The problem at this site is to cover a patch of hydrophobic side chains while also suiting the acids and bases around its rim. The target is a corrinoid adenosyltransferase from an unclassified member of the Parcubacteria group.

Target sequence: MSITTKQGDRGETGRFGGGRIAKTDPRICAVGAIDELNSAIGLFSARPDVPAEVRSLIKRIQETCFVIGSHLSVTPSAPDGVYERIPRLGKEDITFLEREIERMEATTSVQRHFILPGGSPAASMCFWIRSVVRRAERDLFKAHAIEPLDEHILAFMNRMSDFWYALGRYLNHLSGTEEVEWQGSN

Starting minibinder, 67 residues: GDDDDLSDDDKDRRRRYAAFAIFIAYLIMNDLPLNKEYFKAYDKFLELKMKNPKANMKDLKKIMDKL

The predicted pose of the binder on its target:
């Protein structure tokens, strides 16, 4: 995530806590991926056909994405105790996603074959967002390899992939939209 | 919903997440650093958010404007 500045022209960007860092640093790349993900979720949330119950779930997810981005933007060595002030993810953040996945899966049909990503416009965005989550997760693991991240951040992102898949299936169910099966060998 | 009815600690945790998310979004939107001076404003906003769950970006802005 970089805003045009004099430092941005030199391939650098600011970190929370006052430091400067290369735009190619794995943590900065991960920040960009989380920002893209959060923006994609915002596009989804703006749709008029997203149910109110889903909007409250989405708001909570976007808030968590800001917290994750902060952990990526600030090193433990940042001055003034800034790092210690960032809220930490916990088991509740993961179980929230797991509970919602379970609830949504209870209302959808048993999947026997690969489902082509698509259906209603809102569901189609969910499947796209799932792919953005998976890319962000890979960027997070690259950052983690250099400077370890909290295990709950990684677990949250892993569950997010399943959440967005389940949500897409759920929205197709609610709208009565037929899903397209692909058997893979035909 | 069911989560809100089950635990006051869970409600407090969600409000703290929301307050921090609003704070970070504000900093990003205004190209501001995360430092201890702005954390003083965050502390005031967090106190407000814990008492009034509807406190939002406008309330944070008023606090930030006084820095």
């Amino acid at each position: 995530m970089s805003i045009t500045t004099k430092q941005g022209d030199r391939g650098e960007t600011g970190r929370f806590g006052g430091g400067r860092i290369a735009k190619t640093d794995p943590r900065i790349c991960a920040v960009g991926a989380i920002d893209e993900l959060n923006s994609a979720i915002g596009l989804f949330s703006a749709r008029p056909d997203v149910p109110a119950e889903v909007r409250s779930l989405i708001k909570r997810i976007q808030e968590t994405c800001f917290v994750i981005g902060s952990h990526l933007s600030v090193t433990p060595s940042a001055p003034d105790g800034v790092y210690e002030r960032i809220p930490r993810l916990g088991k509740e953040d993961i179980t929230f996603l797991e509970r919602e996945i379970e609830r949504m899966e209870a209302t959808t049909s048993v999947q026997r074959h690969f489902i082509l990503p698509g259906g209603s416009p809102a569901a189609s965005m969910c499947f796209w967002i799932r792919s953005v989550v998976r890319r962000a997760e890979r960027d997070l693991f690259k950052a983690h390899a250099i400077e370890p991240l909290d295990e709950h951040i990684l677990a949250f992102m892993n569950r997010m992939s399943d959440f967005w898949y389940a949500l897409g299936r759920y929205l197709n169910h609610l709208s009565g939209t037929e899903e397209v099966e692909w058997q893979g060998s035909n | 919903g069911d989560d809100d009815d089950l635990s006051d600690d869970d409600k407090d945790r969600r409000r703290r997440y929301a307050a921090f998310a609003i704070f970070i979004a504000y900093l990003i939107m205004n190209d501001l650093p995360l430092n201890k001076e702005y954390f003083k404003a965050y502390d005031k906003f967090l106190e407000l958010k814990m008492k009034n769950p509807k406190a939002n970006m406008k309330d944070l802005k008023k606090i930030m404007d006084k820095l």

All structures and outcomes here are computed, not measured, with each effect judged by comparing how predicted interfaces score. Each variant is built on the best design so far, called the reference.

At the start, binder helix 1 lies across target F66, V67 and P87, while helix 2 meets target D80, V82 and R85.

## A18Q

Predicted affinity is essentially unchanged. Binder A18, in helix 1, only grazes target E63, and glutamine reaches far enough to rest against it. That extra contact brings no evident benefit, so alanine stays.

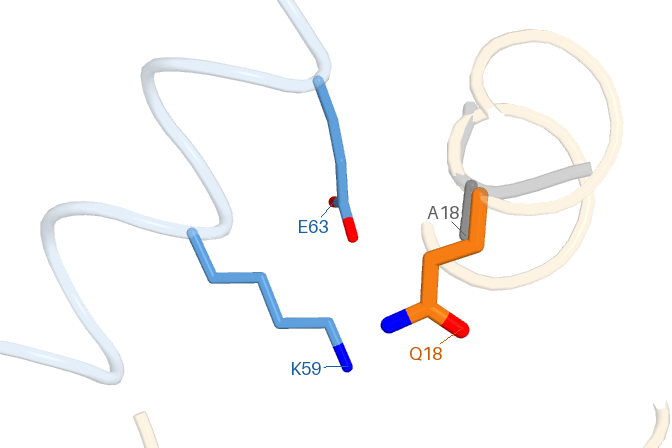
A18Q beside target K59 and E63, with the old side chain in gray, the new one in orange and target residues in blue. Here and below, any dashes link polar atoms that lie close in one sampled model; only those that persist from model to model count as bonds in the text.

## L34D

This variant scores level with the reference and is not kept. The binder's loop leucine lies against target F16, V74 and V82, whereas aspartate only brushes target R15. The pose also shifts: binder Y42 settles onto target R85, and binder I28 leaves target F66. The rearrangement may offset the lost hydrophobic contacts.

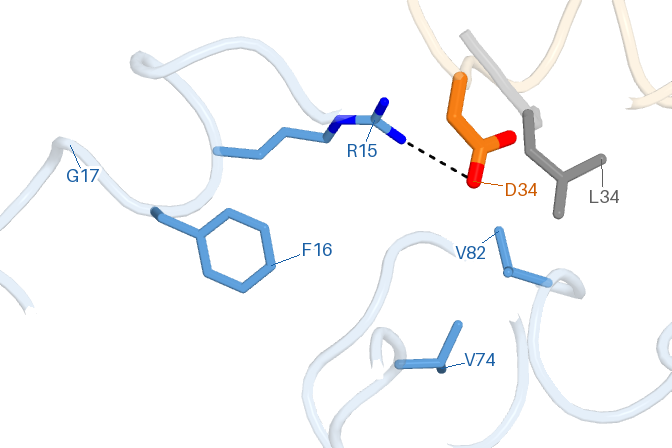
L34D with target R15, F16, G17, V74 and V82.

## L32F and Y42W

The pair is predicted to bind far worse. In the reference, loop residue L32 has marginal contact with target F16, as helix 2 residue Y42 does with target R85. The variant cannot be placed reliably on the target. Added bulk may be the trouble, but the contacts neither explain the loss nor single out a mutation.

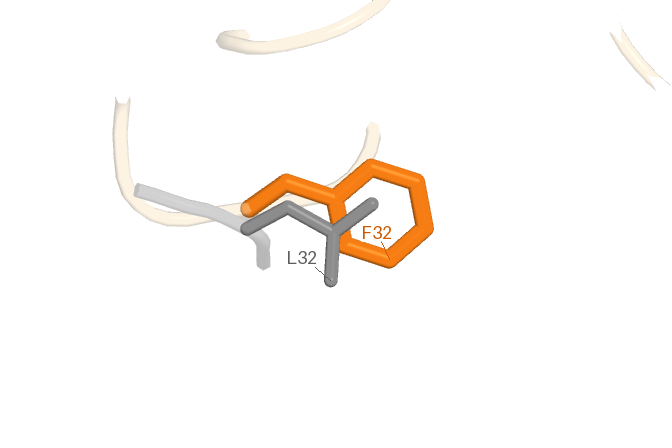
L32F, with the variant laid onto the reference pose and no target residue close enough to draw.

## A21Y and I24K

Computed binding goes down. Both positions are in helix 1, where A21 sits against target E63 and F66, and I24 against target F16 and F66. The variant's binding mode is uncertain. Tyrosine could crowd a snug spot, and lysine would bring a charge to an aromatic surface, so either might be responsible.

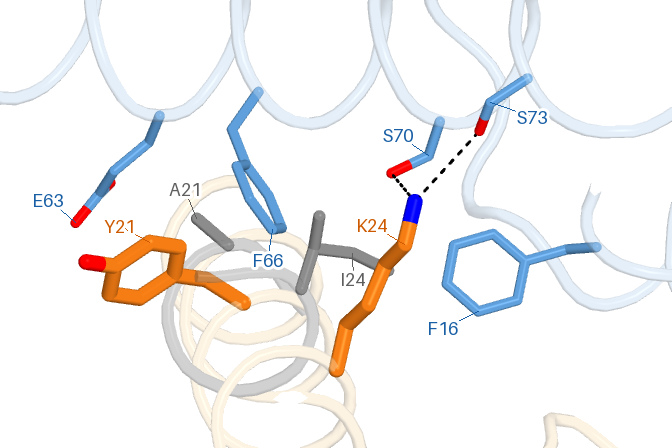
A21Y and I24K among target F16, E63, F66, S70 and S73.

## A21G and I28V

This variant scores below the reference, with no dependable pose. Both mutations trim helix 1 side chains that touch target F66, and I28 also reaches target M1 and F16. Reduced hydrophobic coverage is a plausible cause, as is glycine's tendency to destabilize helices.

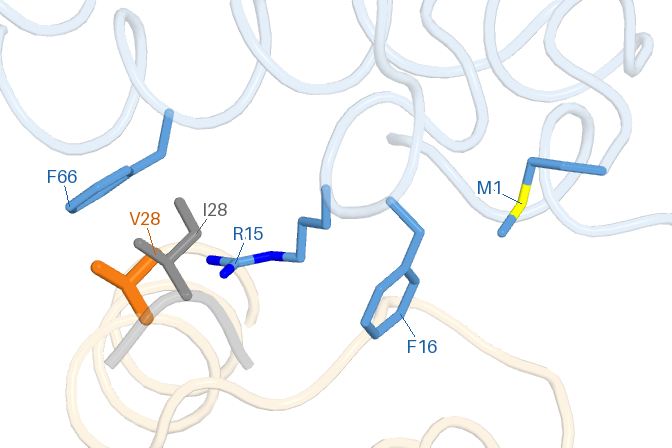
I28V with target M1, R15, F16 and F66.

## D10K

Computed binding holds steady. Binder D10, in helix 1, is at the fringe of target E92, while lysine ends up near target R99. The charge reversal seems to trade one like-charged neighbor for another, and it is not carried forward.

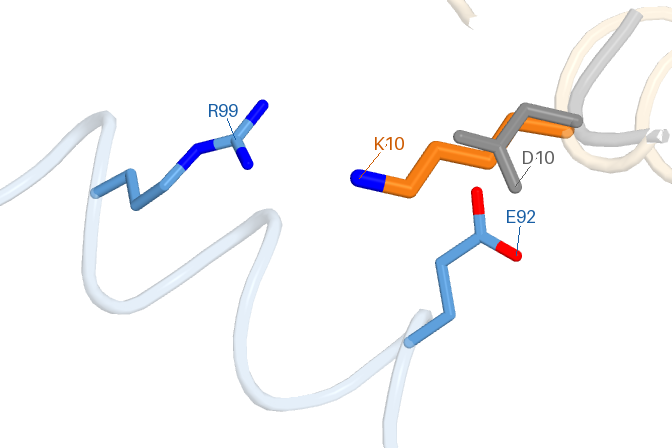
D10K with target E92 and R99.

## A21I and F39S

Predicted affinity decreases sharply, and the complex is too uncertain to read new contacts from. Isoleucine puts a branched side chain where binder A21 fits against target E63 and F66. Serine removes the helix 2 ring that covers target V82 and R85. Crowding, lost packing or both could account for the drop.

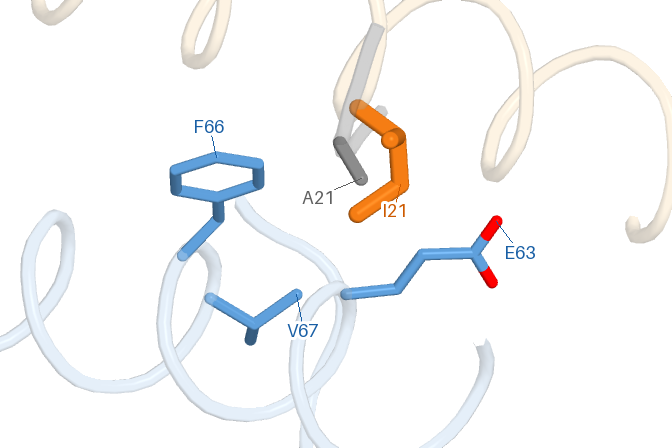
A21I with target E63, F66 and V67.

## F20W

Predicted affinity increases, and this variant becomes the reference. Binder F20, in helix 1, lies among target V67, S70, I86 and P87. Tryptophan keeps those neighbors, extends to target R85 and hydrogen bonds to S70. The indole probably suits this spot because it offers both a broader nonpolar face and an NH donor. Elsewhere, binder F39 gains contact with target D80, and binder I28 eases away from target F66.

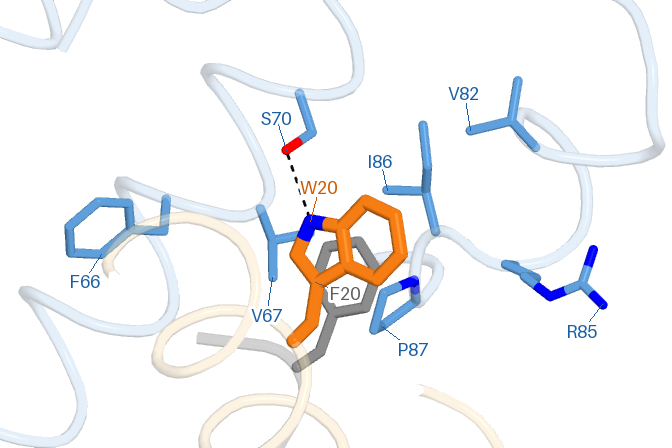
F20W among target F66, V67, S70, V82, R85, I86 and P87.

## A18W

This variant is expected to be a much weaker binder. Alanine here just skims target E63, and with tryptophan no reliable pose emerges. Since glutamine is tolerated, the likely difficulty is fitting a large, rigid ring at this polar edge.

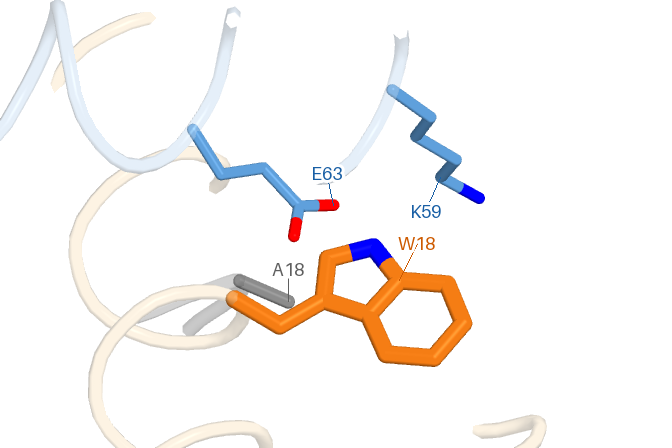
A18W beside target K59 and E63.

## A25W

The variant scores about the same as the reference. Either side chain at this helix 1 position leans on target F66, and the larger one finds no new partner. There appears to be room for bulk but little reward, so A25 remains.

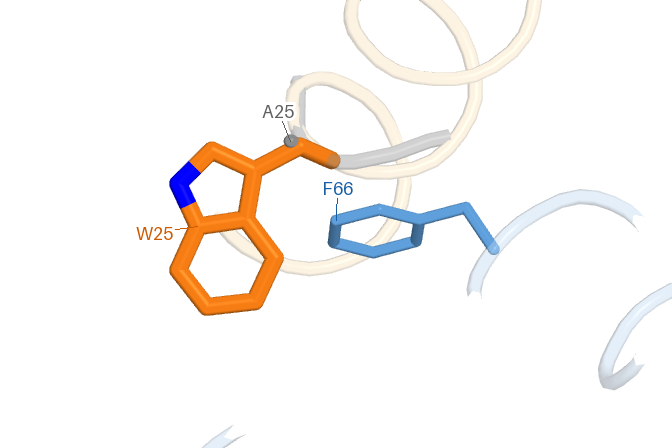
A25W with target F66.

## Y17W and K36N

Together these are predicted to bind worse. Binder Y17, in helix 1, nestles against target T64, V67, P87 and D93, and hydrogen bonds to D93 and the target's R88 backbone. Tryptophan extends the packing to target R88 and L89 but makes neither bond. In helix 2, K36N gives up contact with target D80 and only grazes target P79, while binder F39 also loses D80. The lost polar interactions may outweigh the added surface, though the two mutations cannot be separated.

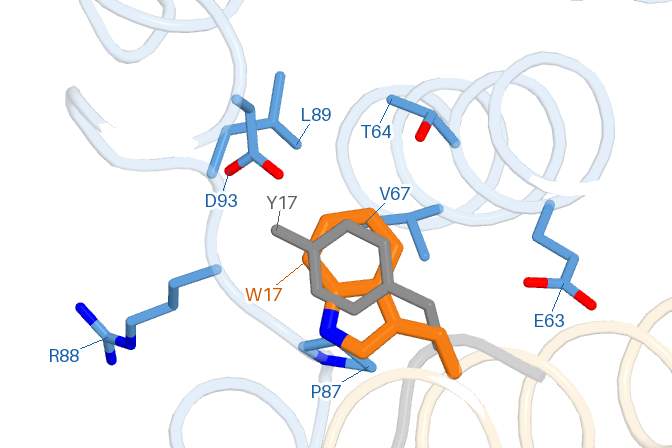
Y17W among target E63, T64, V67, P87, R88, L89 and D93.

## F39L

Computed binding goes up, and L39 joins W20 in the reference. Leucine retains the helix 2 contacts with target V82 and R85 and drops the one with target D80, while binder I24 picks up target F16. A smaller aliphatic group may seat better here, although the contacts alone do not establish why.

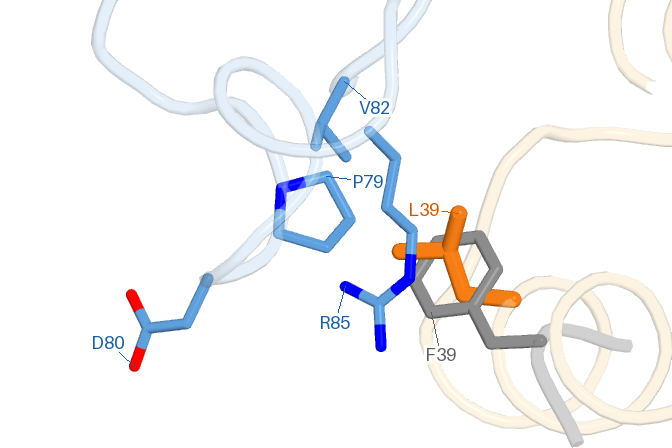
F39L with target P79, D80, V82 and R85.

## A18S and I28Q

This pair scores above the reference, and both helix 1 mutations are carried forward. Serine turns a glancing contact with target E63 into a hydrogen bond. Position 28 only brushes target F66 before and after, and binder I24 loses its contact with target F16. A small hydroxyl group meeting a carboxylate is an appealing explanation, but neither mutation is tested alone.

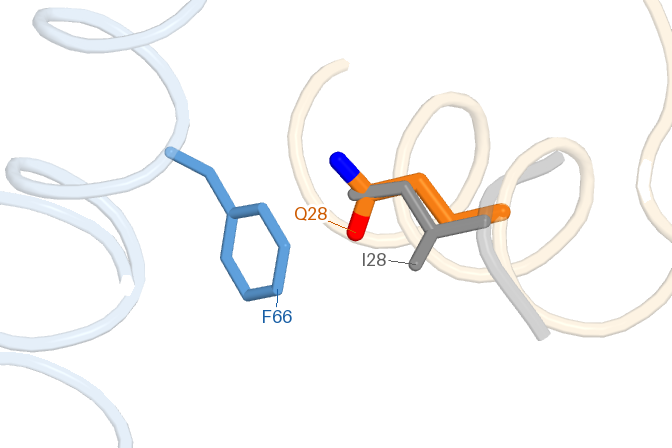
I28Q with target F66.

## D10N

Predicted affinity hardly moves, so D10 stays. Asparagine, like aspartate, scarcely reaches target E92. Binder R13 gains a salt bridge to E92 with no net benefit, perhaps because water competes well for charges at the rim.

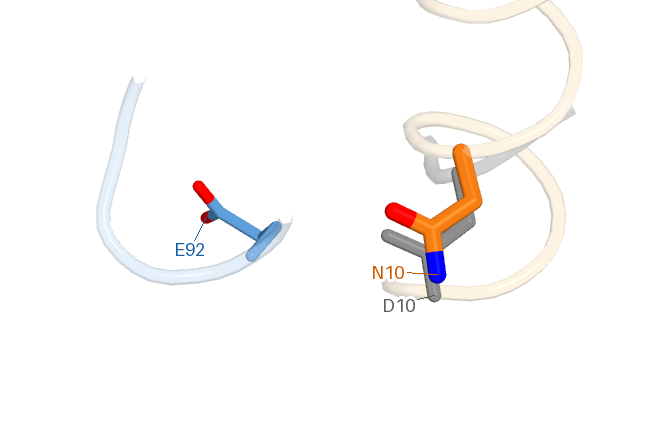
D10N beside target E92.

## L6F

The variant is predicted to bind about as well as the reference and is not kept. Binder L6 sits in a loop with no consistent target contact, and phenylalanine only skims target R60, probably too lightly to matter.

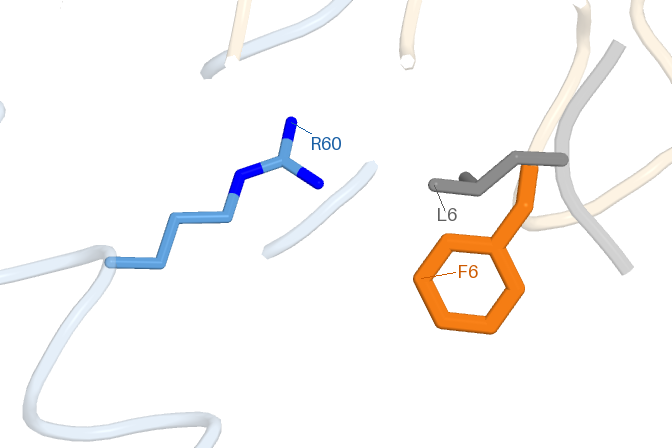
L6F with target R60.

## R16F and Y17A

The result is expected to be a weaker binder. In helix 1, phenylalanine at 16 makes firmer contact with target P87 than arginine does. Alanine at 17, however, loses both of tyrosine's hydrogen bonds and nearly all its packing. Binder D10 also comes close to the like-charged target E92, while binder R13 forms a salt bridge with it. Losing Y17 is the likeliest cause, though it is not isolated.

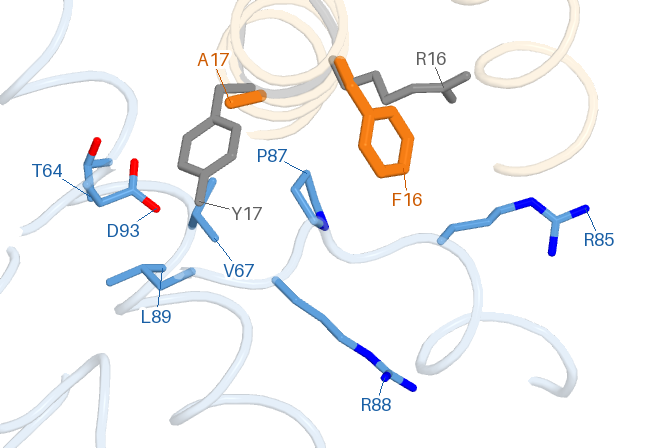
R16F and Y17A with target T64, V67, R85, P87, R88, L89 and D93.

## L39F

Predicted affinity decreases, so leucine stays. Restoring phenylalanine keeps the contacts with target V82 and R85 and adds target D80, and binder R13 gains a salt bridge to target E92. Those additions do not explain the decline, but the outcome agrees with the earlier swap in the opposite direction. More contacts need not mean better computed binding.

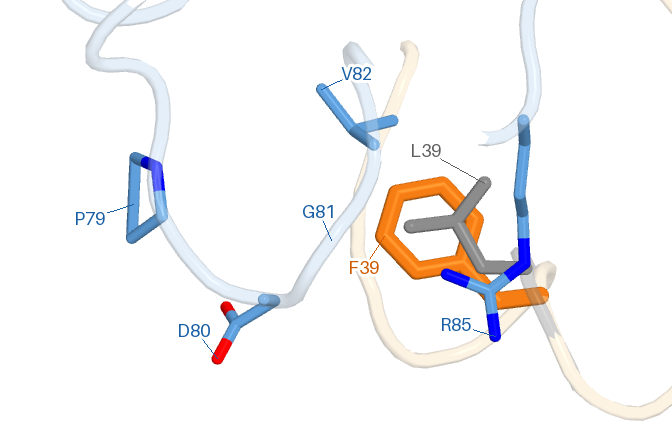
L39F with target P79, D80, G81, V82 and R85.

## What the predictions favor

The best design carries A18S, F20W, I28Q and F39L. It is predicted to bind far better than the start, and its interface is modelled with confidence.

Final sequence: GDDDDLSDDDKDRRRRYSAWAIFIAYLQMNDLPLNKEYLKAYDKFLELKMKNPKANMKDLKKIMDKL

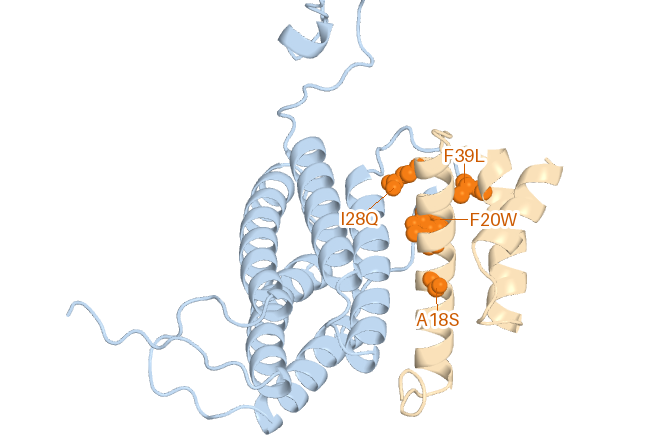
The whole final complex, with the target in pale blue, the binder in pale orange and side chains that differ from the start as orange spheres.

The predictions favor an aromatic center on binder helix 1 that combines packing with hydrogen bonds: tryptophan at 20 for target S70 and its nonpolar neighbors, and tyrosine at 17 for target D93 and the R88 backbone. Binder A21, I24 and A25 cover target F66. Serine at 18, facing target E63, is favored in combination with glutamine at 28.

On helix 2, leucine at 39 is preferred to phenylalanine against target V82 and R85. Complementary charges line the rim, with binder R13 and R14 pairing with target D93, binder K36 with target D80, and binder D43 with target R85, though their individual contributions are untested. The substitutions tried at binder positions 6, 10, 25 and 34 make little predicted difference.

The clearest thing to avoid is tryptophan at 18. On the less direct evidence of paired mutations, the predictions also disfavor replacing binder Y17 or A21, putting lysine at 24 or serine at 39, and enlarging 32 and 42 together.